The nanobody covers a mostly helical patch on a rubrerythrin diiron-binding domain-containing protein from an Elusimicrobiota bacterium. Aliphatic side chains lie beside charged ones on this surface, and part of it runs into loops.

Target sequence: MELIAMAVVDEIADIRLYEHEAMLFRRKVIGGDRIGAMFERFAEEERAHHEALRGMASIDDLGKVSPGAPPRSDSLRETLRTHVERELRSIRTCEELLRKLTDAKQRLLVKGIMADEKDHLQAALKYLKRLRPF

Starting nanobody: QVQLVESGGGLVQAGGSLRLSCGASGTDLSNAALGWYRQASGKQRELVASITIGGTTKYADSVKGRFTISRDNAKNTVYLQMNSLKPEDTAVYYCKAITFRDYTEYAYWGQGTQVTVSS

The predicted pose of the binder on its target:
């Protein structure tokens, strides 16, 4: 199922994005070490997502889509906007997977992934709004 | 260094059975997506059977009901049980693994084992 293989690749890019985001918060924001630690925890959750999704992927589907790194920016605002866009995409992918998957264990894994992605989305939106005083 | 080694090929009469084995060194197959491929003379290599890390199997239509892929994670080995063999199954059989290390995919192929089914 090509959708699962695409999701596996996307999780790798998300891990890298969250690690970069954490570094930007630590470097650029007063009190940013605490916020950076939160985004590092999100990267750990994305690693768990990758492990769950790769367990569902057929060998024939893997390797057909190269991981693309999202563009890296030194702008925290641009990075957070990319994060929001990618979380929305991830949520839509989870919804599409749930329409197709029939195995209860696989469905439970995808529901858990989707719940985490919704939490990540809310955190990214929170900090994106804080960069806009008016 | 990762190495996959196939064994169990040979000459068999039509209707017979063979069990192919693929043992791995240098990597842990319990965390690999695995497959058996075959290549008949003059033809493209094709997927015959696959098993996901989670244990879901998939088969080419031409072998469904006759072939069974399985893995033994304790022996770091993947198997292909081939029953009711036909001359059309004659090919070099290859095992393939895709592993994940530092969230990078690595593909490995065995050197192949010949299966010849006589009529």
């Amino acid at each position: 199922m090509e959708l699962i293989a695409m999701a596996v690749v996307d999780e790798i890019a998300d891990i890298r994005l969250y690690e970069h985001e954490a570094m930007l918060f630590r470097r650029k924001v007063i009190g940013g070490d605490r916020i950076g630690a939160m985004f590092e925890r999100f990267a750990e959750e994305e690693r768990a997502h990758h492990e769950a999704l790769r367990g569902m992927a057929s060998i024939d589907d893997l390797g057909k889509v190269s991981p693309g790194a999202p563009p890296r920016s030194d702008s925290l605002r641009e990075t957070l906007r990319t994060h929001v866009e990618r979380e929305l995409r991830s949520i839509r992918t989870c919804e599409e997977l749930l329409r197709k998957l029939t195995d209860a264990k696989q469905r439970l894994l995808v529901k858990g992934i989707m719940a985490d992605e919704k939490d990540h989305l809310q955190a990214a939106l929170k900090y994106l709004k804080r960069l806009r005083p008016f | 260094q990762v190495q996959l080694v196939e064994s169990g090929g040979g000459l068999v009469q039509a209707g017979g059975s063979l069990r192919l084995s693929c043992g791995a060194s240098g990597t842990d197959l319990s965390n690999a997506a695995l497959g058996w491929y075959r290549q008949a003379s003059g033809k493209q290599r094709e997927l015959v059977a696959s098993i996901t890390i989670g244990g879901t199997t998939k088969y080419a239509d031409s072998v469904k009901g006759r072939f069974t892929i399985s893995r033994d994670n304790a022996k770091n080995t993947v198997y292909l049980q081939m029953n009711s063999l036909k001359p059309e199954d004659t090919a070099v059989y290859y095992c393939k693994a895709i592993t994940f290390r530092d969230y990078t995919e690595y593909a490995y192929w065995g050197q192949g084992t010949q299966v010849t089914v006589s009529s």

Numbering is sequential along each chain, with no antibody scheme. At the outset, the nanobody's CDR2 rests against target residues Arg54 to Ala57, its Ala33, Lys96 and Ile98 gather around target Ile59, and CDR3 extends to target Ile12, Ile15 and His50.

All structures and outcomes here come from computation, not laboratory measurement. Each step makes substitutions in the parent, the best nanobody up to that point.

## Step 1: Gly54Asp and Tyr103Glu

With Gly54Asp in CDR2 and Tyr103Glu in CDR3, predicted affinity increases. Glu103 keeps the tyrosine's packing against target Ile12, Ile15 and His50, and turns a packing contact with Arg47 into a salt bridge. Asp54 retains the backbone hydrogen bond to target Gly55 and adds packing there, while the backbone of nanobody Asp102 bonds to target Arg54. Charge pairing is a plausible contributor, though neither substitution is tested alone here. Both are carried forward.

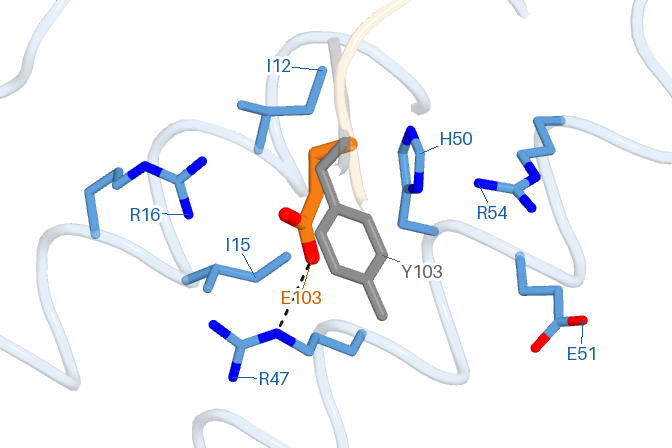
Tyr103Glu near target Ile12, Ile15, Arg47 and His50, with the old side chain gray, the new one orange and target residues blue. The close-ups each come from a single predicted structure, whose polar contacts are dashed; a bond that most other predictions lack is treated as absent in the text.

## Step 2: Lys58Asn and Ala97Tyr

Lys58Asn in CDR2, together with Ala97Tyr in CDR3, is predicted to diminish binding sharply. In the parent, Lys58 forms a salt bridge with target Asp60, and Ala97 grazes target Ile59. Asparagine lacks the charge, and tyrosine needs far more room than alanine. The variant has no reliably modelled complex, so either cause remains possible. The parent stays.

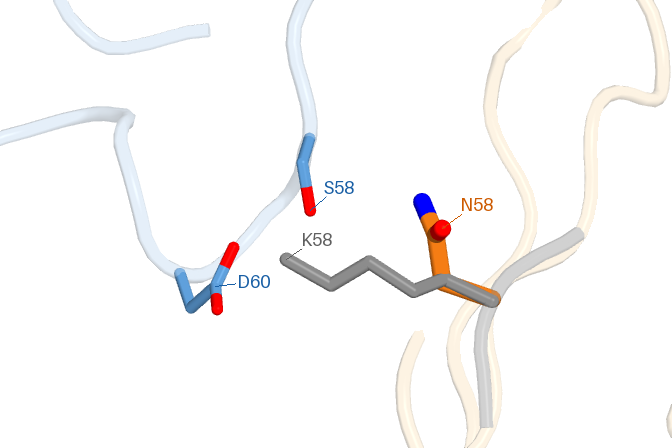
Lys58Asn beside target Ser58 and Asp60, with the variant overlaid on the parent's pose.

## Step 3: Ile98Met

The CDR3 substitution Ile98Met is expected to hurt binding. Methionine still packs against target Ile59 and Leu62 and also reaches Gly63. Despite some added packing elsewhere, nanobody Asp102 loses its hydrogen bond to target Arg54, and Glu105 loses its bond to the Gly63 backbone. The shorter, branched isoleucine may hold the loop in better register, and it is retained.

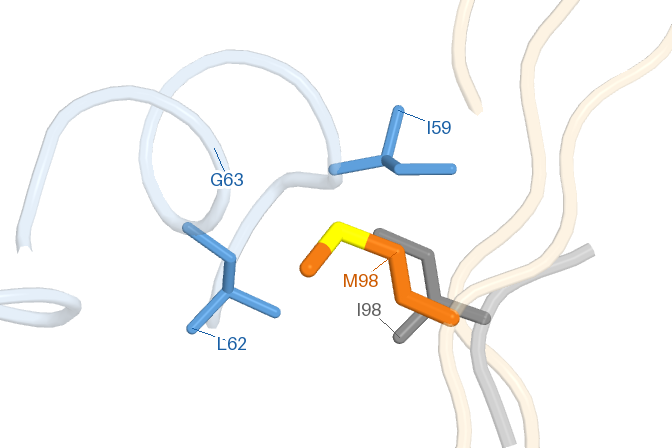
Ile98Met with target Ile59, Leu62 and Gly63.

## Step 4: Gly35Arg and Ser50Ala

A variant carrying Gly35Arg in CDR1 and Ser50Ala in CDR2 is predicted to bind much worse. Both original residues lie at the margin of target Ile59, and the serine also brushes target Ser58. No dependable pose emerges to show new contacts. Crowding by the long, charged arginine is a reasonable suspicion, but loss of the serine hydroxyl cannot be excluded. Neither is kept.

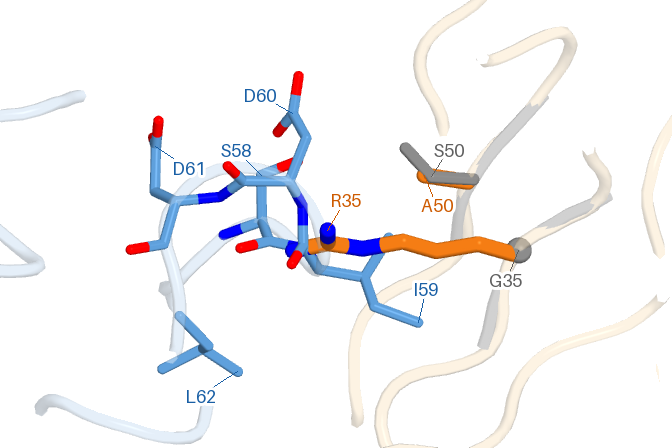
Gly35Arg and Ser50Ala near target Ser58 to Leu62, superimposed on the parent's pose.

## Step 5: Thr56Ser

Thr56Ser in CDR2 leaves predicted affinity about the same. Threonine and serine each make only glancing contact with target Gln106, so the missing methyl group appears to matter little at this edge of the interface. The parent keeps threonine.

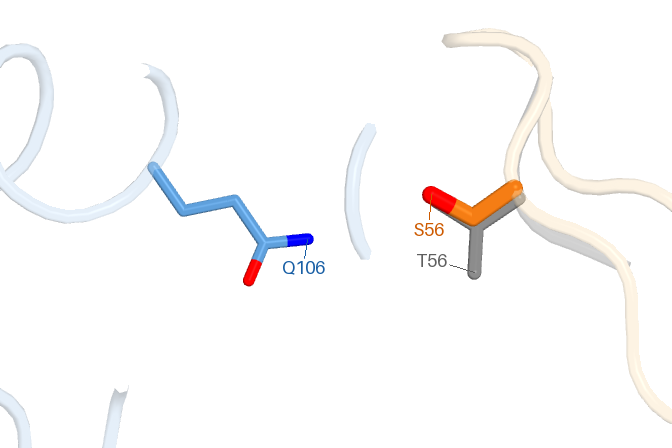
Thr56Ser beside target Gln106.

## Step 6: Glu105Tyr

Glu105Tyr in CDR3 is predicted to boost binding. The glutamate packed against target Leu62 and hydrogen-bonded to the Gly63 backbone. Tyrosine spreads across target Val8, His50, Arg54, Leu62 and Val65, and hydrogen-bonds to His50. A ring with a polar tip seems well suited to this aliphatic patch and its polar rim.

Other contacts shift too. The nanobody's Asn31 backbone replaces that of Asp102 in bonding to target Arg54, and framework Tyr37 bonds to target Asp60 as the Lys58 salt bridge disappears. Tyr105 joins the parent.

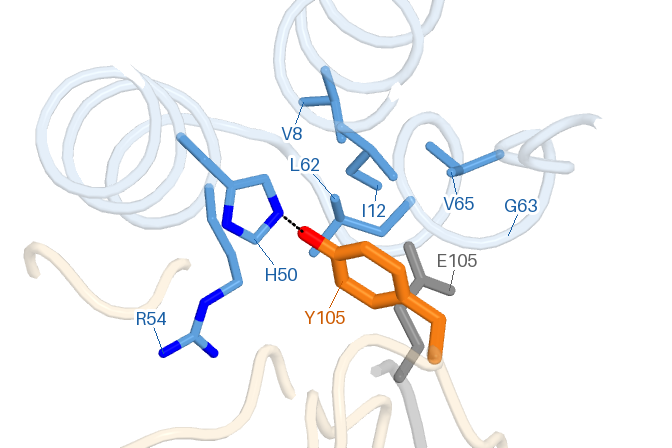
Glu105Tyr among target Val8, His50, Arg54, Leu62 and Val65.

## Step 7: Leu34Phe and Thr56Pro

When Leu34Phe in CDR1 is combined with Thr56Pro in CDR2, predicted affinity decreases steeply. Phe34 skims target Ile59 just as leucine did, and Pro56 has no consistent target contact. Nearby, nanobody Asn31 loses its bond to target Arg54, and Thr52 and Ile53 lose packing on target Met56 and Gly55, respectively. Extra bulk at position 34 or proline's restricted backbone could displace these loops. Both are discarded.

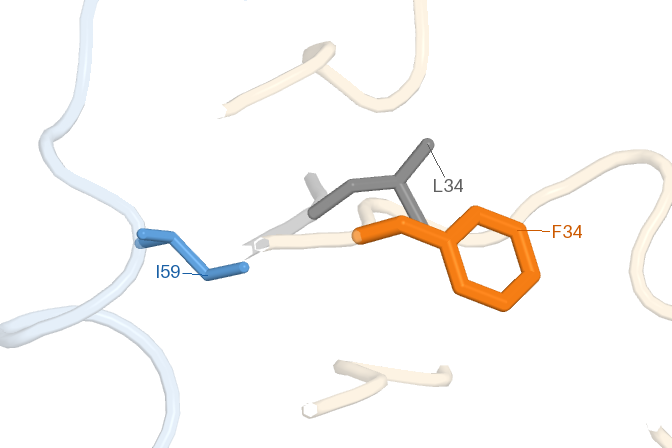
Leu34Phe near target Ile59.

## Step 8: Asp54Leu

Asp54Leu in CDR2 makes little difference to predicted binding. Leucine preserves the backbone hydrogen bond and packing with target Gly55, and adds contact with Met56. That an acidic and a hydrophobic residue serve about equally suggests this position works mainly through its backbone. Asp54 remains.

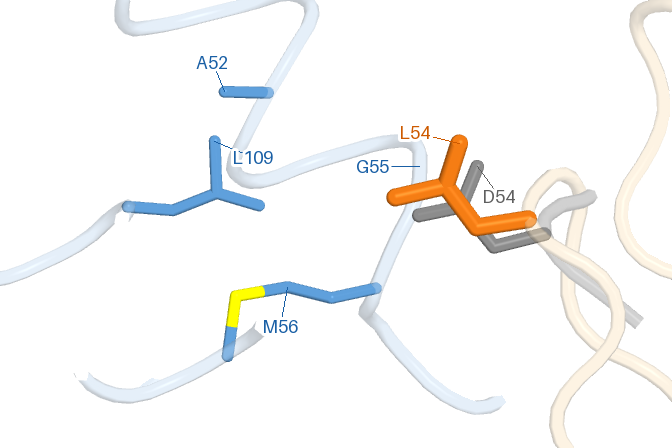
Asp54Leu with target Ala52, Gly55 and Met56.

## Step 9: Ser50His and Ile53Val

The CDR2 pair Ser50His and Ile53Val is expected to hurt binding. Histidine packs against target Ser58 and Ile59, where serine had only a faint contact with Ile59. Valine, like isoleucine, rests on target Arg54 and Gly55, and nanobody Glu103 gains a salt bridge with target Arg16. These contacts do not explain the decline, and the parent is unchanged.

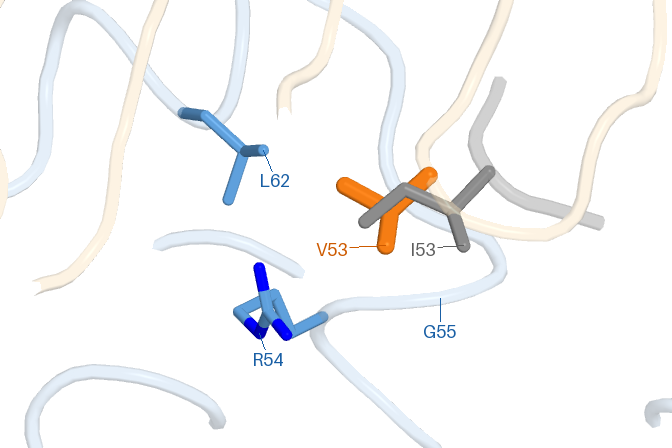
Ile53Val with target Arg54, Gly55 and Leu62.

## Step 10: Gly35Arg and Asp54Asn

Gly35Arg in CDR1 with Asp54Asn in CDR2 is predicted to diminish binding greatly. The complex cannot be modelled with confidence. Asparagine should be able to make the aspartate's backbone bond to target Gly55, and the position has already tolerated leucine. Suspicion therefore falls on the arginine, shared with step 4, which may not fit where glycine approaches target Ile59. The parent stands.

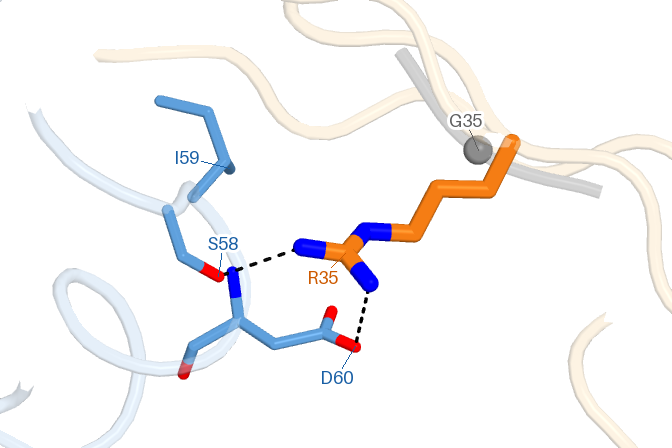
Gly35Arg near target Ser58, Ile59 and Asp60.

## Step 11: Ile53Leu and Glu103Ser

With Ile53Leu in CDR2 and Glu103Ser in CDR3, predicted affinity holds roughly steady. Leu53 keeps the packing on target Arg54 and Gly55 and adds a backbone hydrogen bond to Gly55. Ser103 only brushes target Arg16, giving up both the glutamate's salt bridge with Arg47 and its proximity to the like-charged target Glu19. Gains and losses may cancel. Neither substitution is adopted.

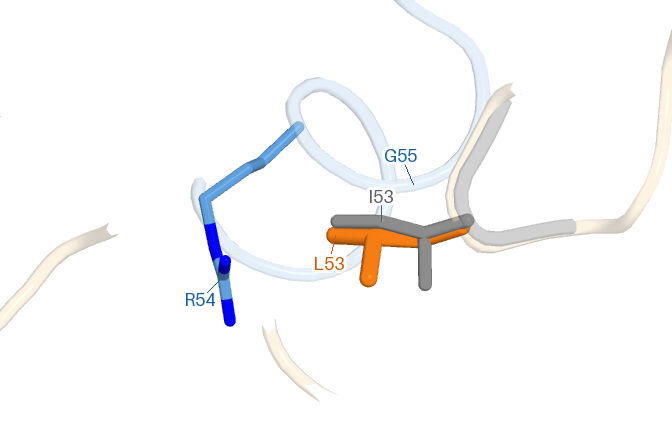
Ile53Leu against target Arg54 and Gly55.

## Step 12: Phe100Glu and Glu103Tyr

A nanobody with Phe100Glu and Glu103Tyr, both in CDR3, is predicted to bind better. The restored Tyr103 packs against target Ile12, Ile15 and His50, replacing a carboxylate that paired with Arg47 but lay near Glu19. Glu100 keeps the phenylalanine's contact with target His50, loses packing on Arg54 and sits close to the like-charged Glu51. Nanobody Tyr105 also loses packing on His50 and Arg54.

Covering the isoleucines with a ring may outweigh these costs, although this comparison cannot divide the credit. Both substitutions enter the parent.

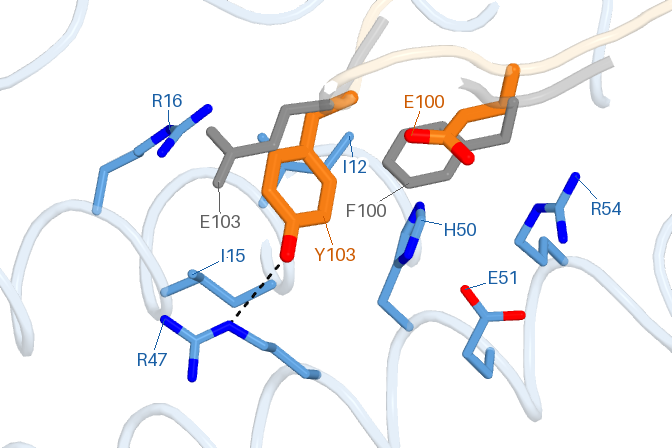
Glu103Tyr and Phe100Glu with target Ile12, Ile15, Arg47, His50, Glu51 and Arg54.

## Step 13: Tyr105Phe

Predicted affinity decreases with Tyr105Phe in CDR3. The parent's tyrosine packs on target Val8, Leu62 and Val65 and hydrogen-bonds to His50 and Arg54. Phenylalanine retains only the Val8 and Leu62 contacts. Nanobody Glu100 picks up a hydrogen bond to His50 and a salt bridge with Arg54, apparently without making up the loss. Since only a hydroxyl is removed, that group seems to matter, and Tyr105 stays.

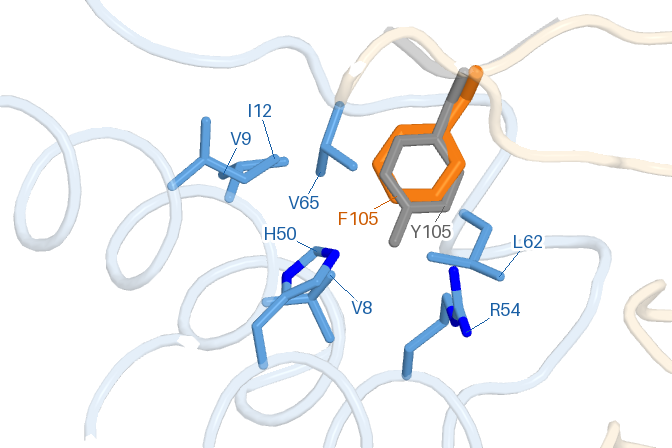
Tyr105Phe among target Val8, His50, Arg54, Leu62 and Val65.

## Step 14: Tyr103Glu

On its own, Tyr103Glu in CDR3 is expected to hurt binding. Glutamate regains the salt bridge with target Arg47 and still touches Ile12, but loses the tyrosine's packing on Ile15 and His50. The same substitution was part of a predicted gain in step 1, when it kept that packing and the loop carried Phe100 and Glu105. Its value probably depends on its neighbours. The parent retains Tyr103.

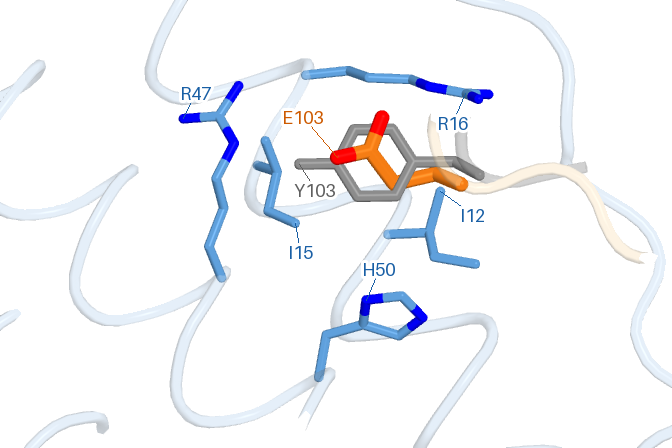
Tyr103Glu near target Ile12, Ile15, Arg47 and His50.

## Step 15: Gly35Ile and Tyr103Phe

Combining Gly35Ile in CDR1 with Tyr103Phe in CDR3 is predicted to diminish binding severely. No trustworthy pose is obtained. Phenylalanine could in principle cover target Ile12, Ile15 and His50 as tyrosine does, whereas isoleucine adds branched bulk near target Ile59. This echoes the Gly35Arg variants, though a role for the lost hydroxyl remains possible. Neither is carried forward.

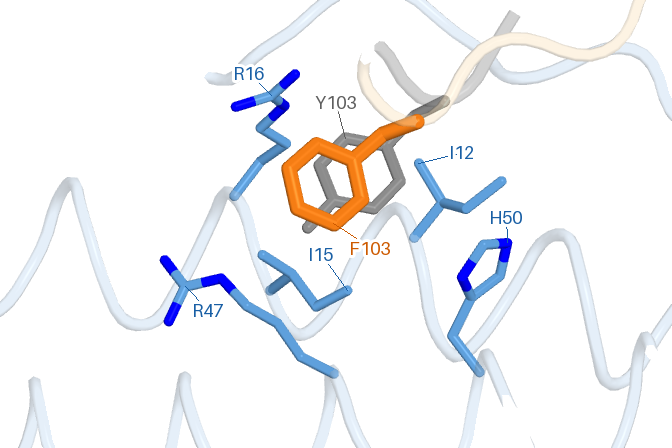
Tyr103Phe near target Ile12, Ile15 and His50, with the variant placed on the parent's pose.

## Step 16: Leu34Trp and Tyr105Leu

The variant with Leu34Trp in CDR1 and Tyr105Leu in CDR3 is predicted to bind far worse. Leu105 only grazes target Val9 and Leu62, giving up the tyrosine's broad packing and its hydrogen bonds to His50 and Arg54. Trp34 has no more contact with target Ile59 than leucine had. Both the vacated patch and the added bulk may contribute, and the parent is kept.

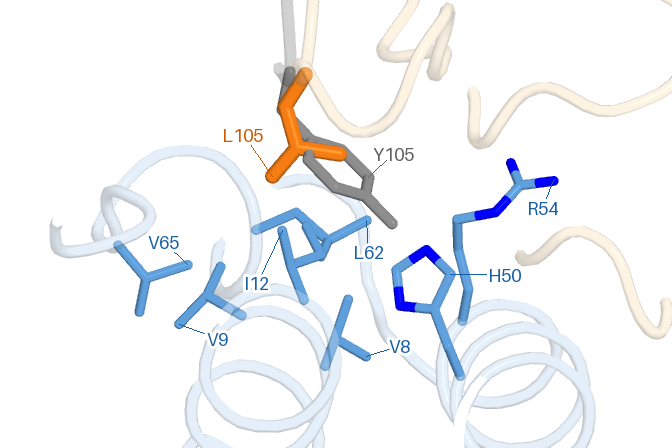
Tyr105Leu near target Val8, Val9, His50, Arg54 and Leu62.

## Step 17: Asp54Gly

Reverting CDR2 with Asp54Gly leaves predicted binding essentially unchanged. Glycine loses the packing on target Gly55 but keeps the backbone hydrogen bond, while nanobody Glu100 gains a salt bridge with target Arg54. As with leucine, the side chain seems to count for little. Asp54 stays in the parent.

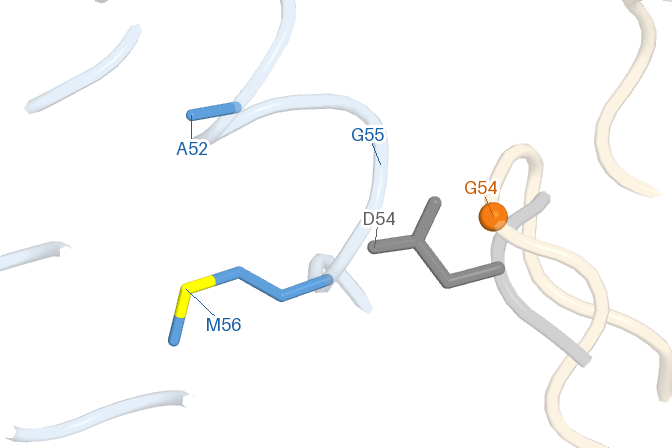
Asp54Gly beside target Ala52, Gly55 and Met56.

## Step 18: Leu34Phe and Tyr103Lys

Leu34Phe in CDR1 and Tyr103Lys in CDR3 together bring a large decrease in predicted affinity. Lysine packs on target Ile12 and His50, but loses Ile15 and places a positive charge near Arg47. Phe34 again makes only marginal contact with target Ile59. Repulsion and bulk are both plausible causes, and neither substitution is kept.

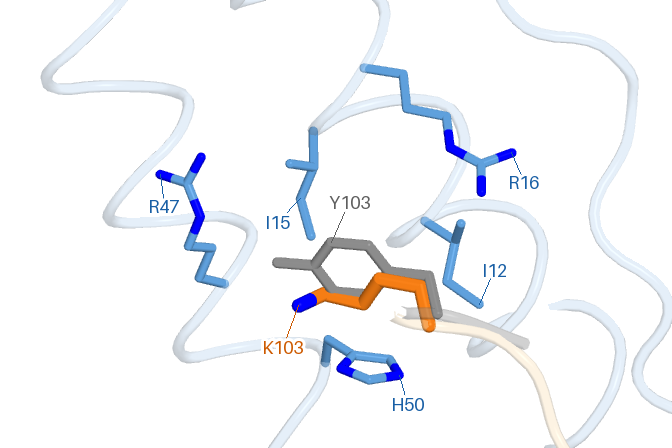
Tyr103Lys with target Ile12, Ile15, Arg47 and His50.

## The resulting nanobody

The best design is the parent established in step 12. It differs from the start by Gly54Asp, Phe100Glu and Glu105Tyr, has a confidently modelled interface, and is predicted to bind far better.

Final nanobody: QVQLVESGGGLVQAGGSLRLSCGASGTDLSNAALGWYRQASGKQRELVASITIDGTTKYADSVKGRFTISRDNAKNTVYLQMNSLKPEDTAVYYCKAITERDYTYYAYWGQGTQVTVSS

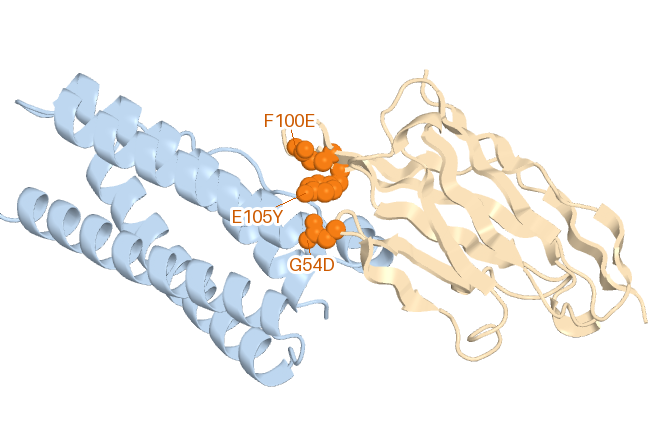
The final complex, with the target pale blue, the nanobody pale orange and side chains that differ from the start as orange spheres.

## What the predictions favor at this surface

The predictions favor tyrosines at nanobody positions 103 and 105. Tyr105 has the clearest support: its ring covers target Val8, Leu62 and Val65, and it hydrogen-bonds to His50 and Arg54, which phenylalanine cannot do. Tyr103 covers target Ile12, Ile15 and His50 and is preferred to glutamate in the final loop. Glu100 lies against target His50, but its own benefit is never isolated.

Target Ile59 is held by nanobody Ala33, Lys96 and Ile98, with isoleucine favored over methionine at 98, and Tyr37 bonds to target Asp60. In CDR2, Thr52 and an aliphatic residue at 53 pack along target Arg54 to Met56. Position 54 supplies a backbone bond to target Gly55 and accepts glycine, aspartate or leucine.

The predictions argue for keeping Gly35 and Leu34. Every variant that enlarges either fares much worse, although each also carries a second substitution. The same caveat applies to a positive charge at position 103, next to target Arg47, and to proline at 56 or tyrosine at 97. Overall, the modelled surface favors aromatic cover of its aliphatic patches, hydrogen bonds at their rim, and no added bulk around target Ile59.